The target is ribonuclease VapC.

Target sequence: MIGLDTNVLVRYMAQDDPIQSKIATDFIERRLTDSDPGFTSIVAMAETAWVLQHAYGLSGAEVARAIERTLQTDVLVVENEQEIFTATVALREGRGSFADALIAALGARAGCSATVTFDRRALRLPGFELLSVP

Starting binder: SEAEEIVEDIEENIDKVKDESLRALFLFSAWQKLVELVENGEDVEEAKEGKEKIKNLMKEFGFNDLADFLEEFEN

Predicted complex (target, then binder):
């Protein structure tokens, strides 16, 4: 099992560089196998989503589709894929950041009733509550 | 300032987050908010200082790959 860093994921998802995107695609689609898959951490996925939005100007919906196609790729093992899939709803709806949506989803998996924050922008996502200062 | 509040929240509470993935995501989320403040021209000097503090915390907790990633976007 081979770890994929954010740069490889960005080239694969964005298809933005005729040389490096082809190399990334060939690696993922022709070299990786079910018995020797690629691994993507939840942090690498959060980094990838941020780069696609911030550096490449993709919409939340475009990033969500790219992530979902990656989740459907049989030779990629994605950490916490259920939580990642849940967090793509936030991308499509333009509510908060993907990283905050992942935080909320991981908290809910652990049995938390809510995630507290001082950041009012996170309140646009389900699962967050504002922490008031006495 | 909003930048100072973001950093203070992290500094006071990050040790209480025991799961490594959650800890990394909280730090990354705080960093993203500080980047947004700089880009919007809000609390710029404080937000720049905050970005450095968050990056140093990432290194302290052993998230060196994440910290290295952020250095590519400091400008």
């Amino acid at each position: 099992m081979i770890g994929l860093d954010t740069n490889v994921l960005v080239r694969y998802m964005a298809q933005d560089d005729p040389i490096q995107s082809k190399i990334a695609t060939d690696f993922i689609e022709r070299r990786l196998t079910d018995s020797d898959p690629g691994f993507t951490s939840i942090v690498a996925m959060a980094e990838t989503a941020w780069v696609l939005q911030h550096a490449y100007g993709l919409s939340g919906a475009e990033v969500a589709r790219a992530i979902e196609r990656t989740l459907q790729t049989d030779v990629l093992v994605v950490e916490n894929e259920q939580e990642i899939f849940t967090a793509t709803v936030a991308l499509r709806e333009g509510r908060g950041s993907f990283a905050d949506a992942l935080i909320a989803a991981l908290g809910a998996r652990a049995g938390c009733s809510a995630t507290v924050t001082f950041d009012r922008r996170a309140l646009r996502l389900p699962g967050f509550e504002l922490l008031s200062v006495p | 300032s909003e930048a100072e509040e973001i950093v203070e929240d992290i500094e006071e509470n990050i040790d209480k987050v025991k799961d490594e993935s959650l800890r990394a995501l909280f730090l990354f989320s705080a960093w993203q908010k500080l980047v947004e403040l700089v880009e919007n021209g809000e609390d710029v000097e404080e937000a720049k200082e905050g970005k450095e503090k968050i990056k140093n915390l990432m290194k302290e907790f052993g998230f060196n790959d994440l910290a290295d990633f952020l250095e590519e976007f400091e400008n």

Every structure and binding outcome here comes from prediction rather than measurement.

Trial 1. Should F28E/K33R/L66F bind worse than the parent sequence, meaning the best design so far?

Result: Yes, far worse, by prediction. In the parent, binder F28 packs against target A46, E47 and W50, binder K33 forms salt bridges with target D100 and D119, and binder L66 touches target E47. The variant has no reliable pose. Putting a negative charge beside target E47 is one plausible cause.

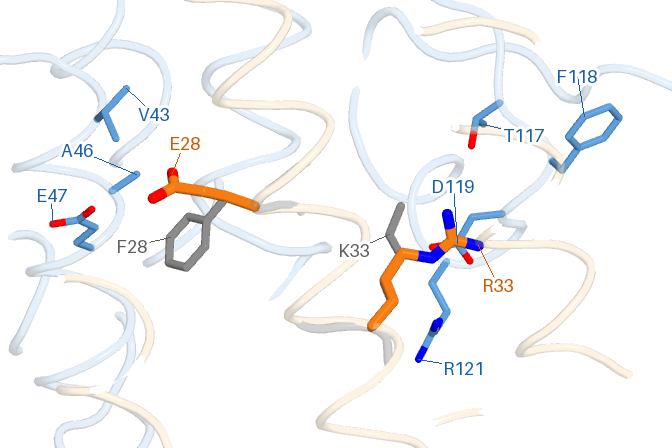
F28E and K33R laid onto the parent's pose near target A46, E47 and D119, with old side chains gray, new ones orange and target residues blue. Here and below, any dashes link polar atoms that lie close in one sampled model; a bond that most other predictions lack is treated as absent in the text.

Trial 2. Is E2P/S29A/E39P worse at binding the target?

Result: Yes, it is predicted to be worse. Binder E2 loses its salt bridge to target R121, and binder S29 and E39 lose hydrogen bonds to target D100 and H54, respectively. Alanine lacks serine's hydroxyl, and the prolines may also disturb their helices.

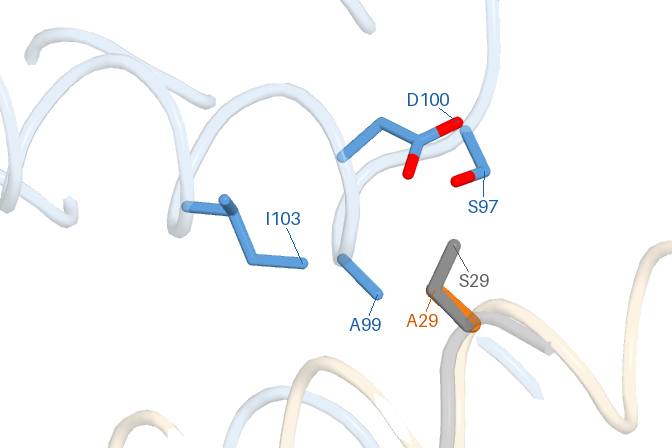
S29A near target A99, D100 and I103.

Trial 3. If Q32M/K33T/F69T were the only difference from the parent sequence, would binding stay the same?

Result: No, it is expected to decrease. Binder M32 still rests on target W50, but T33 makes none of the lysine's salt bridges. On the binder's fourth helix, F69 spans target T6, E47, W50 and V51, whereas threonine retains only E47. Shortening these side chains probably costs both charge pairing and surface coverage.

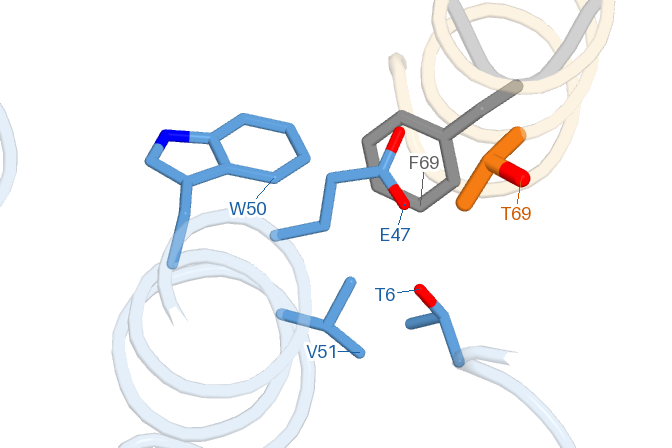
F69T near target T6, E47, W50 and V51.

Trial 4. What verdict would you give D9L/S21A/F26K?

Result: Unfavourable; predicted binding goes down. Binder L9 keeps the contact with target F118, position 21 stays peripheral, and K26 still meets target I103. A charge beside that hydrophobic residue may be costly, and binder F69 also slips off target W50.

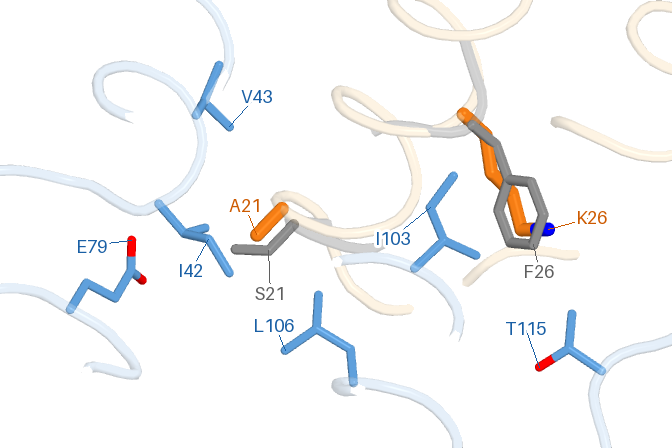
S21A and F26K near target I42, V43 and I103.

Trial 5. What happens to binding when the binder carries S21Y/L22I/V35L?

Result: Modelled binding deteriorates sharply, with no dependable pose. Binder S21 and V35 only graze the target in the parent, while L22 packs against target I103 and L106. Isoleucine branches closer to the backbone and may fit there poorly, or the bulky tyrosine may crowd target I42.

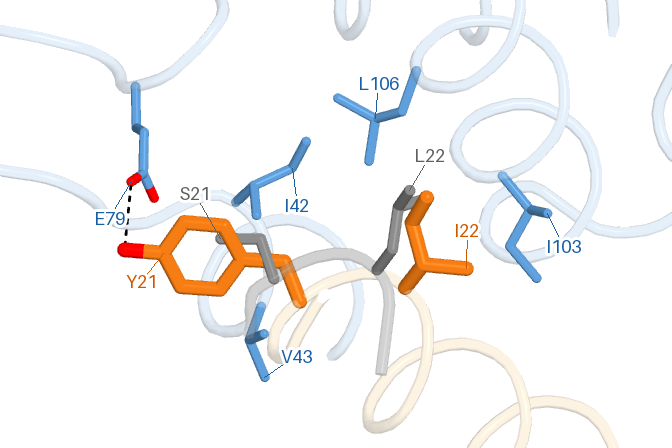
S21Y and L22I near target I42, I103 and L106.

Trial 6. Does S21T/L25I/Q32R hold onto the target as well as the parent sequence?

Result: No, its predicted hold is far weaker, and its placement is uncertain. Binder L25 normally sits against target I42, L102 and I103, a hydrophobic patch that may require leucine's shape. The added branch at binder position 21 or the new charge beside target W50 could also contribute.

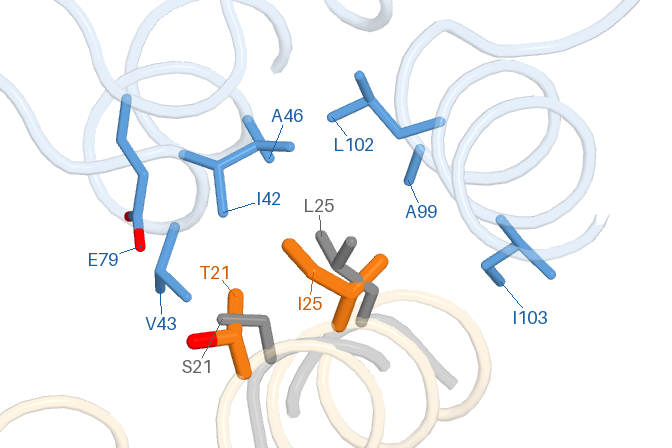
L25I and S21T near target I42, L102 and I103.

Trial 7. Should S29N/F69I bind worse than the parent sequence?

Result: Yes, it should be far worse, according to the model. Binder N29 keeps the hydrogen bond to target D100 and adds packing on A99 and I103. Binder I69, however, loses target W50 and V51. As with threonine, the missing aromatic ring is a suspect, though asparagine may share responsibility.

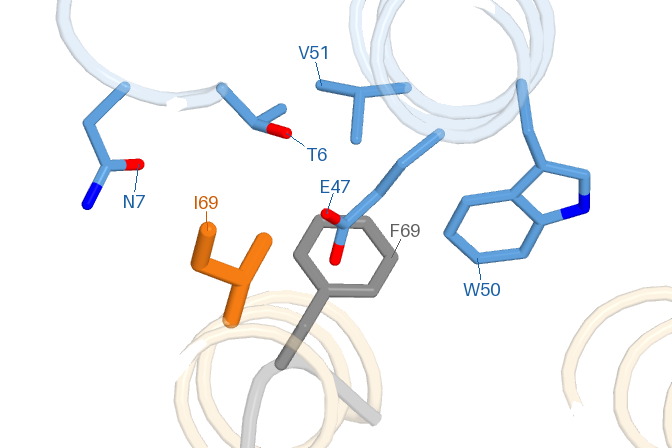
F69I near target T6, E47, W50 and V51.

Trial 8. Is L22I/L25Y worse at binding the target?

Result: Yes, it is predicted to be much worse, and no convincing pose emerges. Both binder leucines normally meet the hydrophobic surface around target I103. Tyrosine is larger and carries a polar hydroxyl, so it may not fit, although L22I prevents us from isolating its effect.

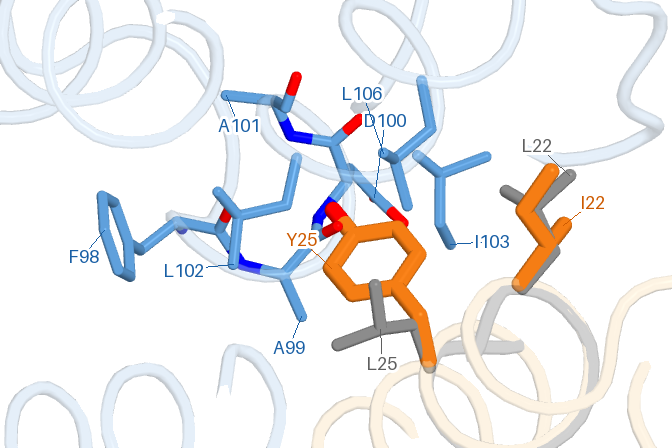
L25Y and L22I laid onto the parent's pose near target L102, I103 and L106.

Trial 9. With K33M/F73L as the only difference, would binding stay the same?

Result: No, computed binding decreases. Binder M33 touches target D119 but has no charge to pair with it or D100. Binder L73 keeps target W50 and gives up V51. Binder E2 also loses target R121, and binder F69 loses W50, so the cost may be spread widely.

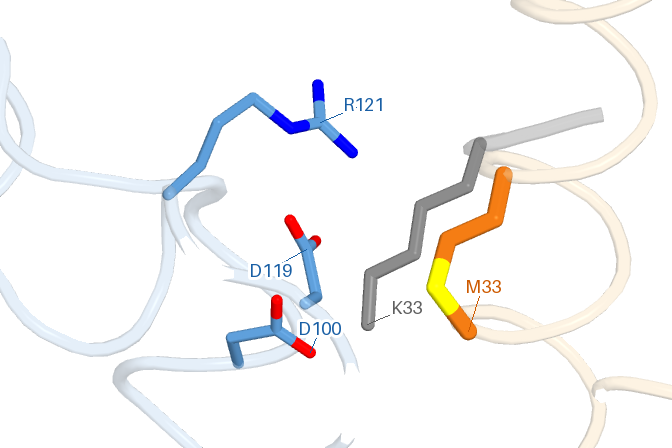
K33M near target D100, D119 and R121.

Trial 10. What is your verdict on F26L/K33R?

Result: Neutral; predicted binding is about flat. Binder L26 packs on target I103, as phenylalanine does. The pose shifts, R33 finds no steady partner, and binder E2 and D9 leave target R121 and F118. The contacts do not explain the level outcome, but it suggests that the lysine's salt bridges are not indispensable.

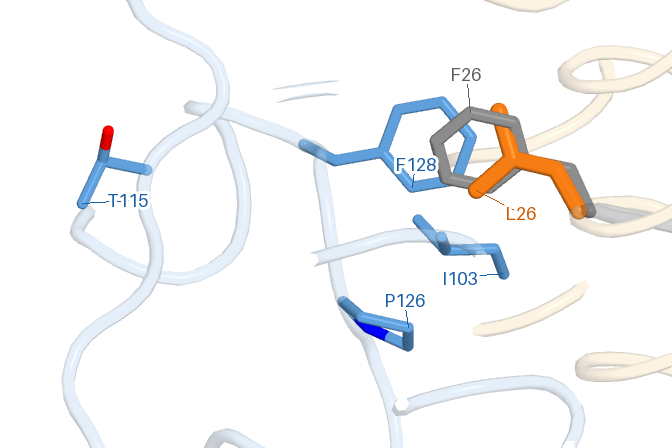
F26L near target I103, T115 and F128.

Trial 11. What happens to binding with F28L/E36D/L66N?

Result: It is expected to deteriorate. Binder L28 trades target W50 for A99, and the shorter D36 loses the salt bridge to target R121. Binder N66 gains a hydrogen bond to target E47, which apparently cannot offset these losses and the reduced packing of binder L22 and L25.

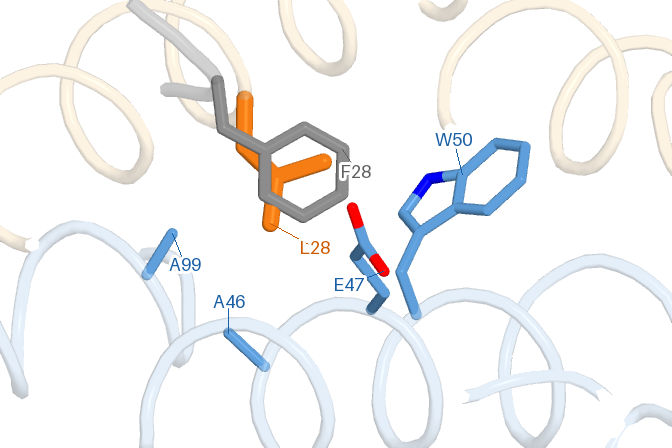
F28L near target A46, E47, W50 and A99.

Trial 12. Does S21A/L25F/F26Y hold on as well as the parent sequence?

Result: No, it is predicted to hold far less well, without a trustworthy pose. Binder positions 25 and 26 both grow beside target I103. Isoleucine, tyrosine and phenylalanine at 25 have each accompanied large losses, suggesting a shape-sensitive site, though none is tested alone.

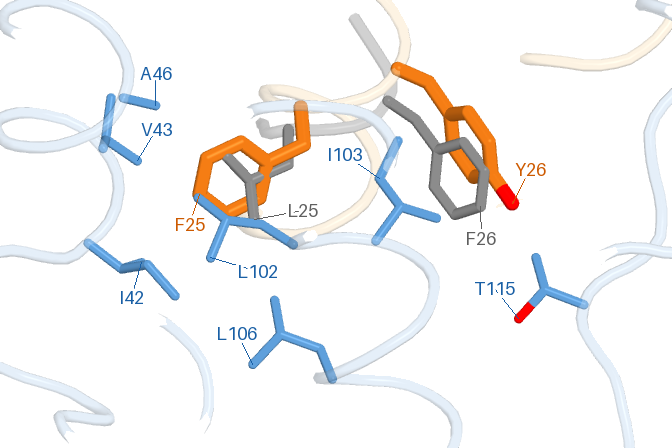
L25F and F26Y near target I42, L102 and I103.

Trial 13. Should V35Y/D65E/E72K bind worse than the parent sequence?

Result: No, it is predicted to bind better and becomes the parent sequence. Binder V35 only brushes target W50 and H54, whereas tyrosine packs against W50. Binder E65 has no steady contact, and K72 just grazes target N7. The new aromatic contact is the likeliest benefit, though altered charges may help. The gain comes despite binder E39 losing target H54 and binder F69 losing W50.

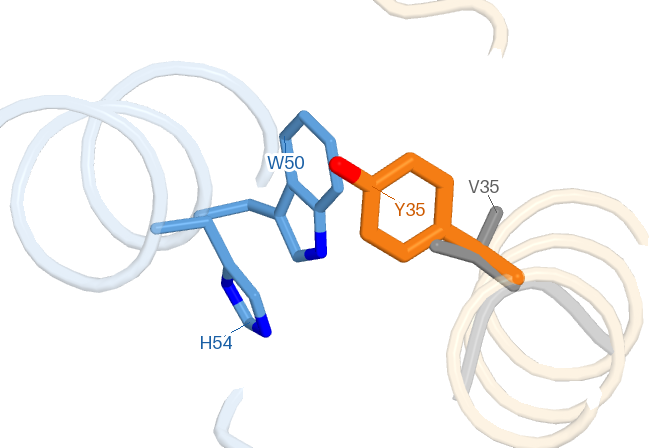
V35Y near target W50 and H54.

Trial 14. Is L25I/F28M/K72F worse at binding than this new parent?

Result: Yes, far worse in the prediction, with no credible pose. Binder K72 is peripheral, so suspicion falls on the second helix, where L25 changes shape and F28 loses the ring that lies against target A46, E47 and W50. Hydrophobicity alone seems insufficient here.

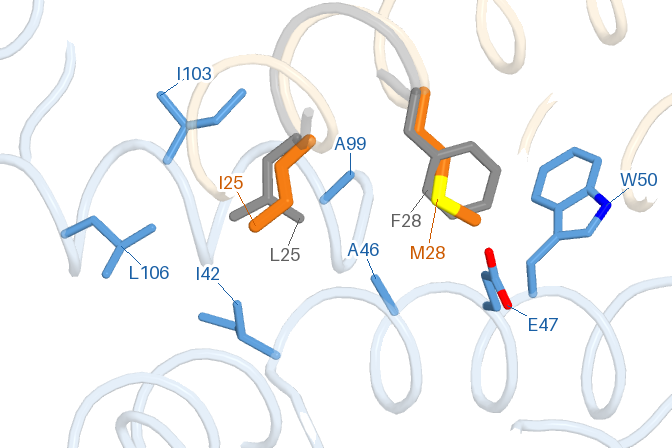
L25I and F28M near target I42, A46 and W50.

Trial 15. If only E36L/K72L/F73M differed from the parent, would binding stay the same?

Result: No, modelled binding falls steeply. Binder M73 retains target W50 and V51, and L72 gives up only a glancing contact. Binder L36 cannot form the salt bridge to target R121, also lost with aspartate, making it the clearest suspect. Binder L66 additionally leaves target V43.

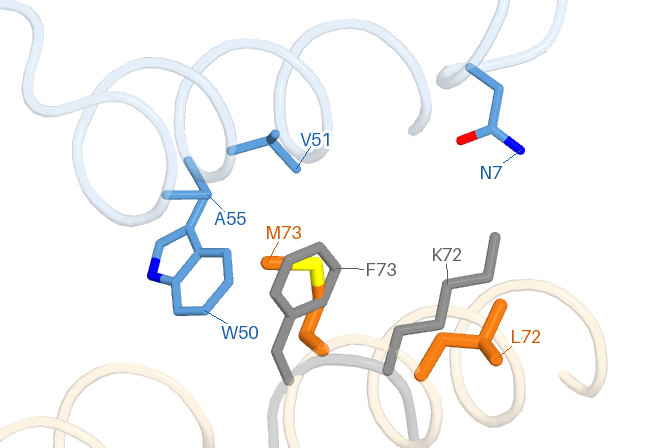
F73M and K72L near target N7, W50 and V51.

Trial 16. What verdict would you give F26T/F73H?

Result: Favourable; predicted binding goes up, and this variant becomes the parent sequence. Binder T26 hardly touches target I103, and H73 keeps target W50 but not V51. Meanwhile, binder F69 regains W50. That recovery may help, but the contacts explain the gain only partly, and neither replacement can be credited alone.

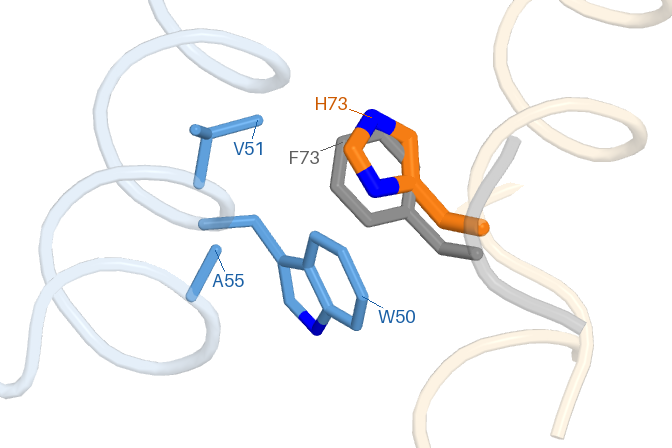
F73H near target W50, V51 and A55.

Trial 17. What happens to binding with V7A/D9E?

Result: It is expected to stay about level, so the parent is kept. Binder position 7 has no steady target contact either way, and E9 preserves both the charge of D9 and its packing on target F118.

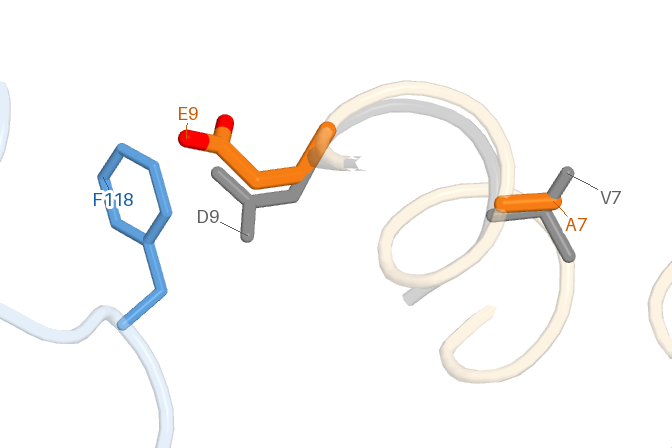
D9E and V7A near target F118.

The best design overall carries F26T/V35Y/D65E/E72K/F73H. It is predicted to bind far better than the starting binder, with a confidently modelled interface.

Final binder: SEAEEIVEDIEENIDKVKDESLRALTLFSAWQKLYELVENGEDVEEAKEGKEKIKNLMKEFGFNELADFLEKHEN

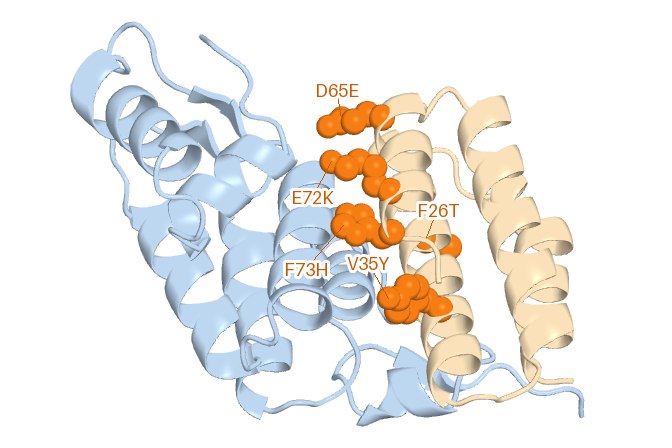
The final complex, with the target pale blue, the binder pale orange and side chains that differ from the start shown as orange spheres.

What does this target want from a binder? The predictions favor an interface carried by the second and fourth helices, though grouped replacements make each position's role an inference. Binder L22 and L25 suit the hydrophobic patch of target I42, L102, I103 and L106. Target W50 favors aromatic neighbours: binder F28, W31, Y35, F69 and H73, with Q32 alongside. Polar contacts come from binder S29 donating a hydrogen bond to target D100, binder K33 pairing with target D100 and D119, and binder E36 reaching target R121. Binder position 26 can be small and polar.

The predictions argue against reshaping binder L22 or L25, removing the ring from F28 or F69, shortening or neutralising E36, and leaving position 33 uncharged.